Tuning a nanobody against a SnoaL-like protein

The target was a SnoaL-like domain-containing protein from Pseudomonadota: MLSRAFAEEFANDWLSAWNDRDIDRILSHYADDVVFHSPRIALVMENDATTVRGKKALQAYWTEALSRARSLFFAIDNVLVGSDAVTILYTNHREEKVAETFIFNEDGEVSLSIAAYGPA

The starting nanobody, numbered sequentially rather than by an antibody scheme, was: EVQLVESGGGVVQPGGSLRLSCAASGFTIIFKSMSWVRQAPGKGPEWVSSIRVYNGEILYADSVKGRFTISRDNSKNTLYLQMNSLRPEDTALYYCAKENLKRKTFEYSSQGTLVTVSS

Structure prediction before any mutation:
Amino acid sequence: MLSRAFAEEFANDWLSAWNDRDIDRILSHYADDVVFHSPRIALVMENDATTVRGKKALQAYWTEALSRARSLFFAIDNVLVGSDAVTILYTNHREEKVAETFIFNEDGEVSLSIAAYGPA
Amino acid sequence: EVQLVESGGGVVQPGGSLRLSCAASGFTIIFKSMSWVRQAPGKGPEWVSSIRVYNGEILYADSVKGRFTISRDNSKNTLYLQMNSLRPEDTALYYCAKENLKRKTFEYSSQGTLVTVSS
């Protein structure tokens, strides 16, 4: 169902937008009702949260996360393609391995995303 | 802000060809489903063609199949409609549109481009 061409174009644009620190370009991929899961949310927001719900809340979260990550750089390791999902395997600026999975709605927007981190 | 600006319309004889362009700004067309819709004088909107972002499917109305070709150029953020073997019944105002499949709507942002097919 989801094509490899779409997944690769998405992964390249997504990663480029992060490396450019372009929050608007990053968010352009996401549905208004997106749900984002990450173990890093609690650290950045200094609370117990593991999810961010909605595009406005995600903008606030990533604005804060970027303010703390002055040397952000993501290097793509691979793009894995599911039926309606993409997993991007990348190495971040802290040399952590990350698997980030994106579930797309029928309009091609991310409706669910999950970031998972490898060992420190 | 989302903007769609159509161009390439004009007056042509039956059997002629035109290429319509739709320049998009405020969003990236390769990540959206895009359509061409036309409205003939005194009639309601008629769907012409779509390109689906999700599976890459290209669809045409039966009335234009084999004569029209939808395409896009990602580097220019532009959608195209190549119209060949034009007939008088193709005379219409042509719009490009971003599809919203959740709401089952088309999102237009401009006046369209007029195509007139007459002798």

All structures and binding effects described here came from computational prediction, not laboratory measurement.

The first trial, F31→V + K102→N, was predicted to impair binding. In the starting binder, F31 lay against the target's helical residues F6, E9, F10, D13 and H29, while K102 made a salt bridge with target D33 and a backbone hydrogen bond to target D107. The mutations removed both a ring and a charge, and the variant could not be placed reliably.

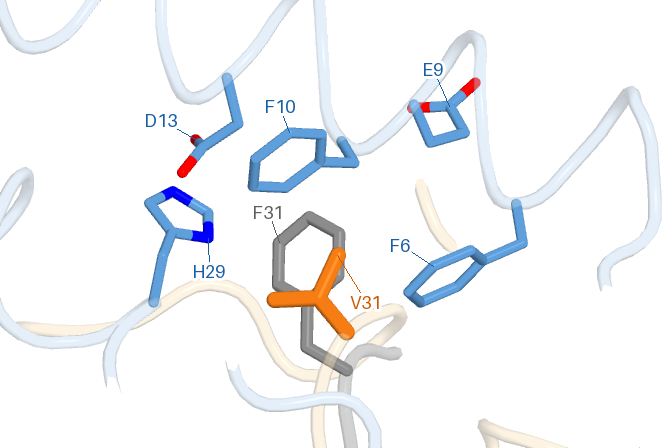
Binder F31→V, with the old side chain in gray, the new one in orange and target F6, E9, F10, D13 and H29 in blue. In every panel, a dashed line is a polar contact in that particular model; the description keeps to bonds found in a majority of the models.

For F31→Y + K102→R, the predicted effect was also negative. This pair preserved the ring and the positive charge, yet gave no dependable pose to explain the result.

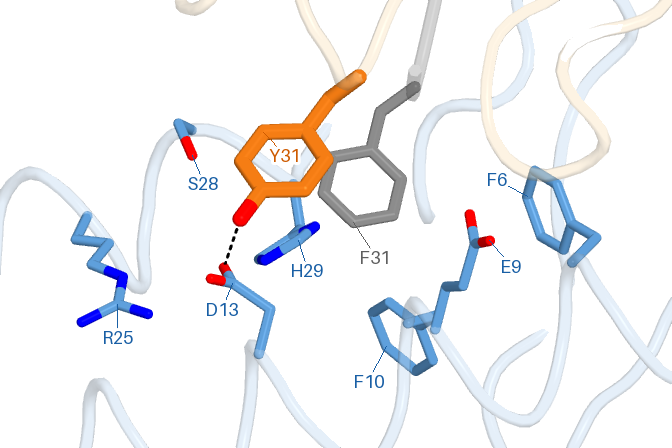
Binder F31→Y near target F6, F10, D13 and H29.

F31→H + Y54→K was predicted to be damaging. Binder Y54 had rested on target L2 and F104, so both mutations put more polar groups where rings had met hydrophobic surface. That was a plausible cost, though the new geometry was uncertain.

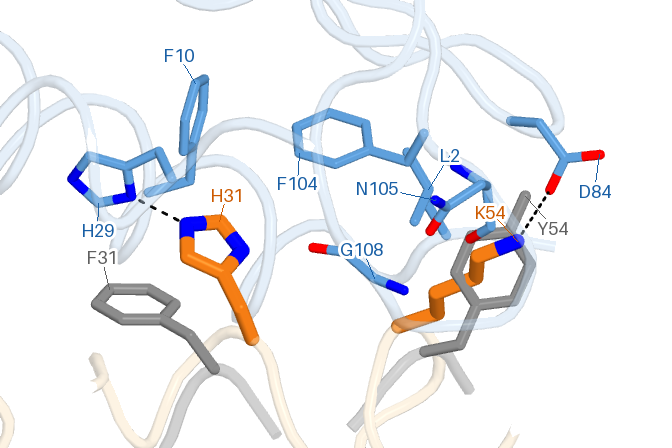
Binder F31→H + Y54→K with target L2, F10, H29 and F104.

The next trial, F31→S + Y54→R, was predicted to impair binding too. No clear pose emerged, but serine offers little packing surface, and arginine may have been a poor partner for target L2 and F104.

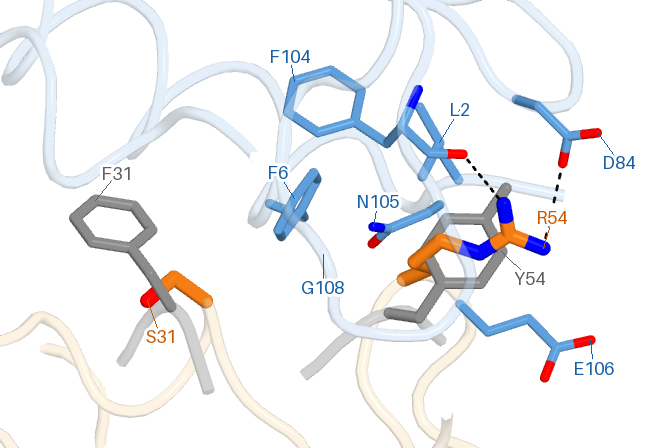
Binder F31→S + Y54→R with target L2, F6 and F104.

F31→I, tried alone, had a negative predicted effect. Its contacts were unresolved, but since isoleucine is hydrophobic too, the result suggested that target F6, F10 and H29 preferred a flat ring to a branched chain.

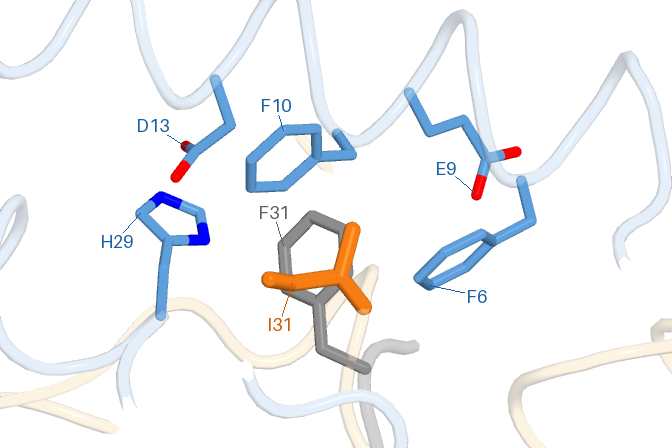
Binder F31→I among target F6, E9, F10, D13 and H29.

On its own, F31→Y was predicted to be damaging. Tyrosine adds only a hydroxyl, which might have been hard to accommodate against the target's helices, although no reliable structure showed this. The starting design remained the incumbent, the best so far.

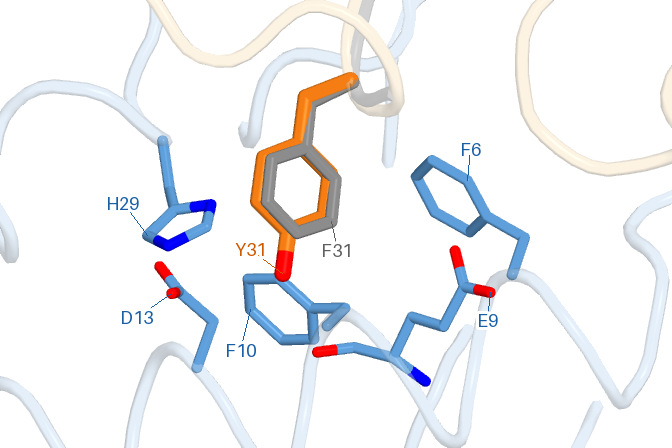
Binder F31→Y, overlaid on the earlier design's pose, with target F6, E9, F10, D13 and H29.

Y54→H + K102→Q was predicted to improve binding and became the incumbent. Where the tyrosine had leaned on target L2 and F104, binder H54 hydrogen-bonded through its backbone to target S3, bonded to the backbone of target N105 and touched E106 and G108. Binder Q102 gave up the salt bridge to target D33 but kept the backbone bond to D107, adding packing and another backbone bond at E106. A closer polar fit to these loops may have helped, though neither mutation could be credited separately.

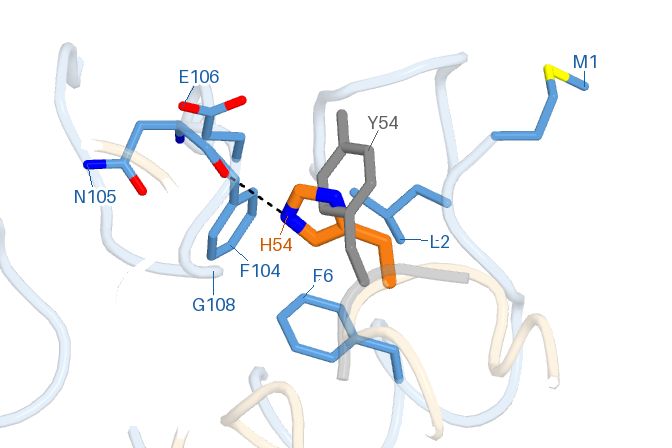
Binder Y54→H with target L2, F104, N105, E106 and G108.

With K32→Y + N55→D, the predicted effect was strongly negative. The incumbent's K32 formed a salt bridge with target E109, and its N55 paired backbone to backbone with target M1. The variant had no trustworthy pose, but losing a positive charge and adding a negative one probably suited this acidic surface badly.

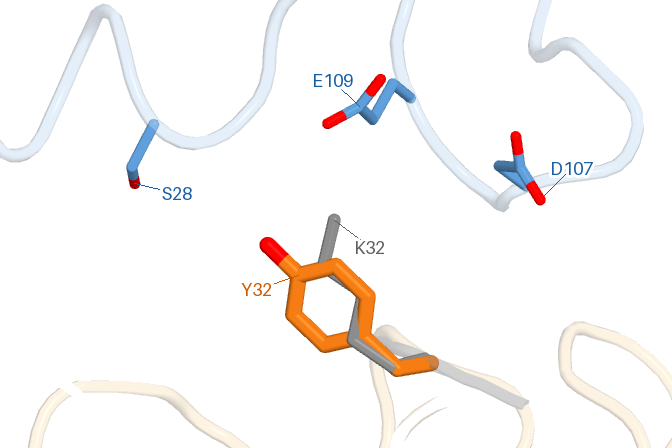
Binder K32→Y beside target S28, D107 and E109.

The single mutation K32→N was predicted to impair binding. Neutral asparagine cannot form the salt bridge to target E109, a likely explanation even though the variant's placement was unclear.

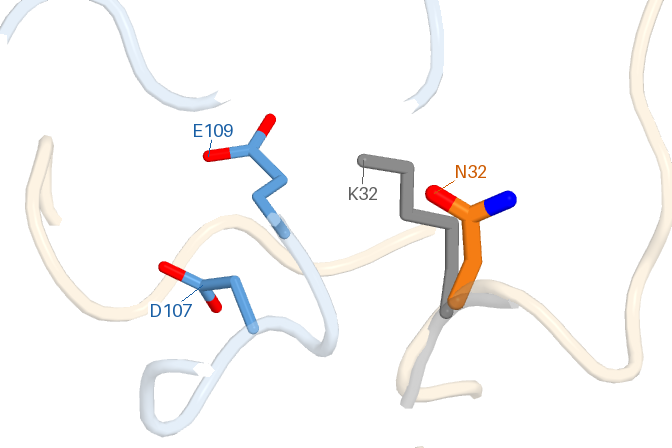
Binder K32→N beside target D107 and E109.

Q102→R was predicted to be tolerated, with essentially no change, so the incumbent kept glutamine. Arginine restored a salt bridge to target D33 and lay along N105, E106 and D107, retaining the backbone bond to D107 but losing the one to E106. The gains and losses may have cancelled.

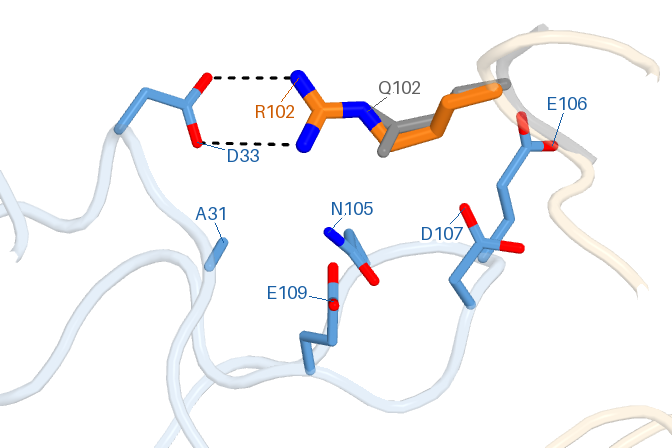
Binder Q102→R with target D33, N105, E106 and D107.

T28→R was predicted to be advantageous and was carried forward. The threonine had made no consistent contact, whereas arginine formed salt bridges with target E9 and D13. These acids sit a helical turn apart, a spacing well suited to a long side chain with a broad, positively charged tip.

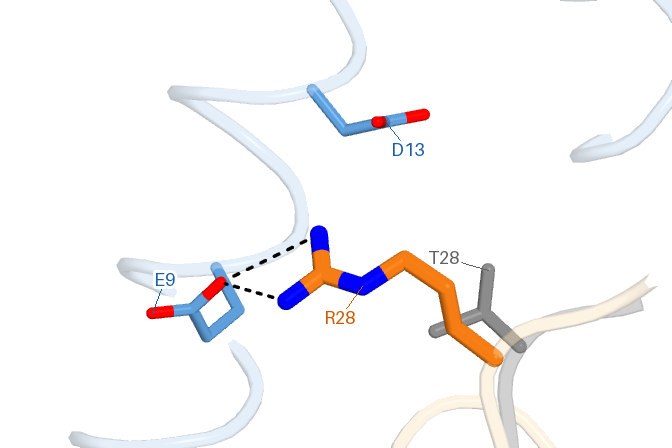
Binder T28→R with target E9 and D13.

K32→E was predicted to impair binding severely. The variant could not be positioned with confidence, but reversing the charge would be expected to turn attraction to target E109 into repulsion.

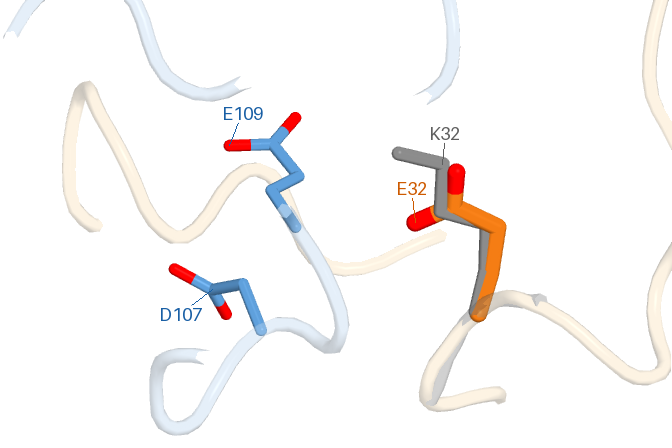
Binder K32→E, overlaid on the earlier design's pose, with target D107 and E109.

The predicted effect of R28→Y + F31→R was sharply negative. Binder Y28 only grazed target E9, while binder R31 took over the salt bridges to E9 and D13 and left target F6, F10 and H29. Binder I30 picked up target A5 and F6, and binder N55 lost its backbone bond to target M1. Relocating the salt bridges apparently could not make up for the missing aromatic packing.

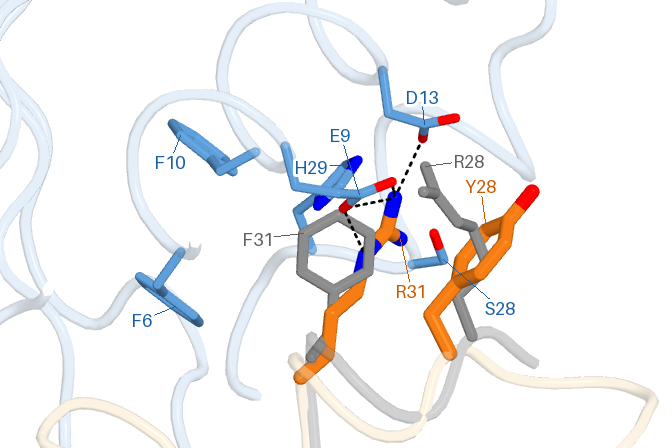
Binder R28→Y + F31→R with target F6, E9, F10, D13 and H29.

For H54→M, the predicted effect was positive, giving a new incumbent. Methionine kept the backbone pairing with target S3 and the contact with E106, and also settled against target F6, F104 and G108. The contact with target L2 and the hydrogen bond to N105 disappeared, as did the bond from binder N55 to target M1. A flexible, nonpolar chain reaching both phenylalanines seemed to outweigh those losses.

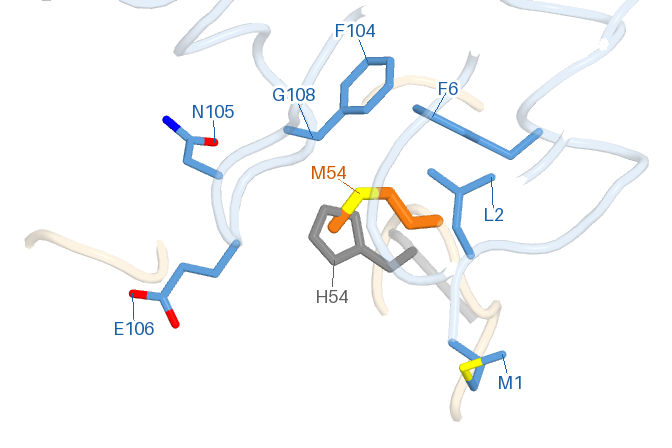
Binder H54→M with target L2, F6, F104, E106 and G108.

F31→K was predicted to be very damaging. Lysine touched target E9 and formed a salt bridge with D13, but binder R28 lost its own bridge to that acid. Packing on target F6, F10 and H29 vanished at this position, and new contacts from binder I30 to target A5 and F6 evidently did not compensate.

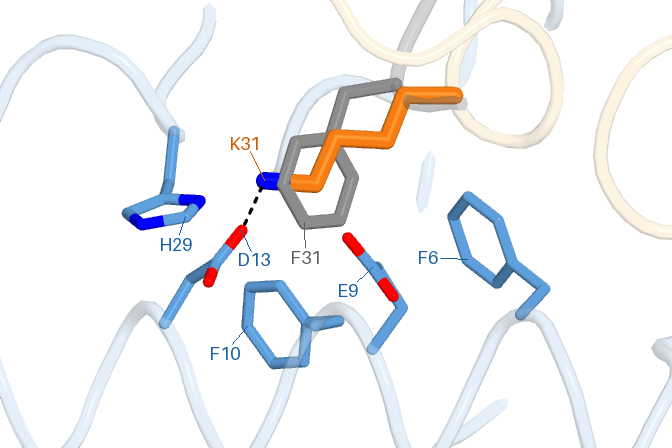
Binder F31→K among target F6, E9, F10, D13 and H29.

The opposite charge, F31→E, was also predicted to impair binding greatly. Glutamate lost the ring's packing and sat near the like charge of target D13, while binder R28 gained packing on D13 and binder I30 on target A5 and F6. With both charges faring badly, the missing ring was probably the common problem.

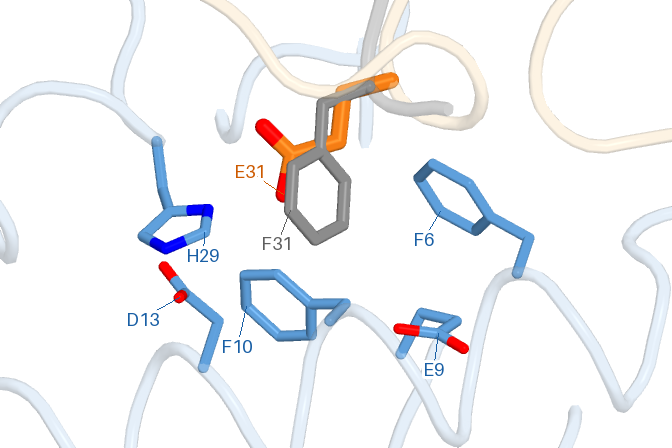
Binder F31→E among target F6, E9, F10, D13 and H29.

F31→Y + N55→D had a negative predicted effect. Tyrosine retained most of the ring's contacts and hydrogen-bonded to the backbone of target E9, while binder D55 rested on target M1. However, target D13 lost both its contact with the ring and its salt bridge to binder R28. That may have contributed, though tyrosine had also been unfavorable before R28 was present.

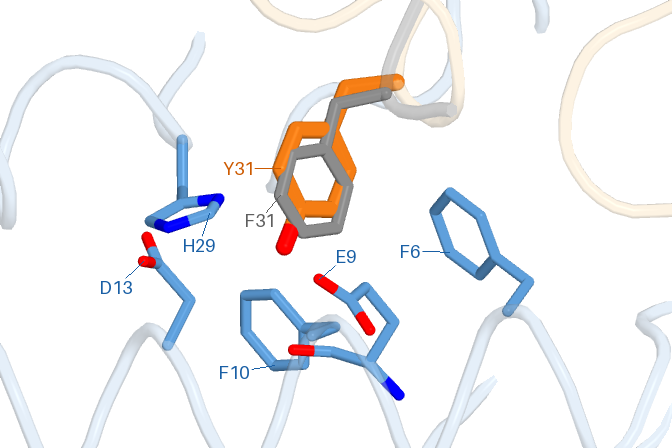
Binder F31→Y among target F6, E9, F10, D13 and H29.

F31→N + K32→H was predicted to be highly damaging, and no credible pose was found. The incumbent's K32 by then only brushed target S28 and E109, making the loss of binder F31 the likelier cause, although the trial did not separate the two.

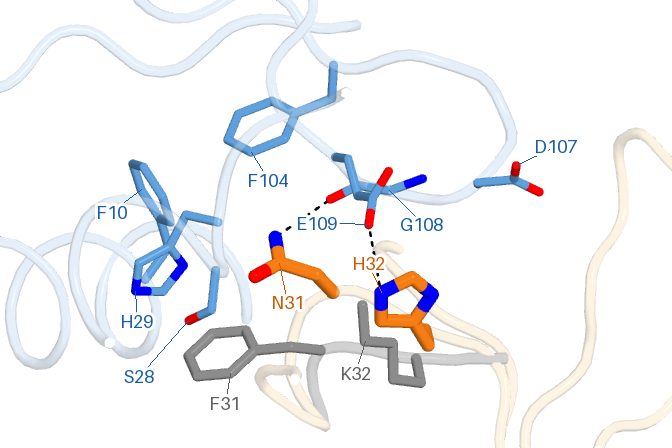
Binder F31→N + K32→H with target F10, S28, H29 and E109.

M54→W was predicted to impair binding, so methionine stayed. Tryptophan kept the backbone pairing with target S3 and contacts with F104 and E106, and reached L2, D84 and N105, but it left F6 and G108. The bulky, rigid ring perhaps could not fit where methionine had.

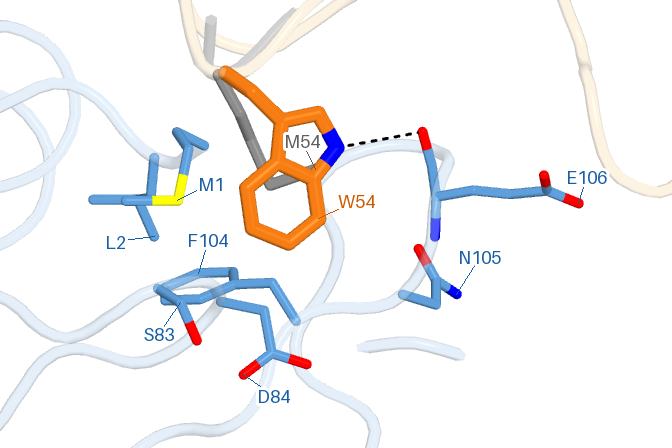
Binder M54→W with target L2, D84, F104, N105 and E106.

The best design overall carried T28→R + Y54→M + K102→Q. It was predicted to bind far better than the start, with moderate confidence in the modelled interface.

Its sequence was: EVQLVESGGGVVQPGGSLRLSCAASGFRIIFKSMSWVRQAPGKGPEWVSSIRVMNGEILYADSVKGRFTISRDNSKNTLYLQMNSLRPEDTALYYCAKENLQRKTFEYSSQGTLVTVSS

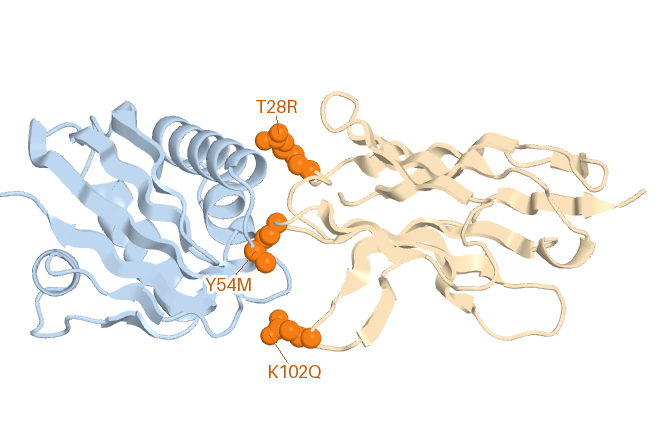
The final complex, with the target in pale blue, the binder in pale orange and side chains that differ from the start as orange spheres.

Against this target, the predictions favored hydrophobic packing bordered by charge pairs and backbone hydrogen bonds. Binder position 31 needed phenylalanine against target F6, F10 and H29, and every variant that replaced it fared worse. Position 54 did best with flexible, nonpolar methionine, which reached target F6 and F104 while its backbone paired with S3. Arginine at binder position 28 matched target E9 and D13, and lysine was preferred at 32, near target E109, even though that contact faded in later models.

Binder L101 and Q102 held the target's E106 and D107 loop through packing and backbone bonds, with arginine about as good as glutamine at 102. Binder I30 and V53 added packing but, like L101, were never varied. The predictions argued against a neutral or acidic replacement for K32, tryptophan at 54, and above all trading the F31 ring for a charge, even one that could form a salt bridge.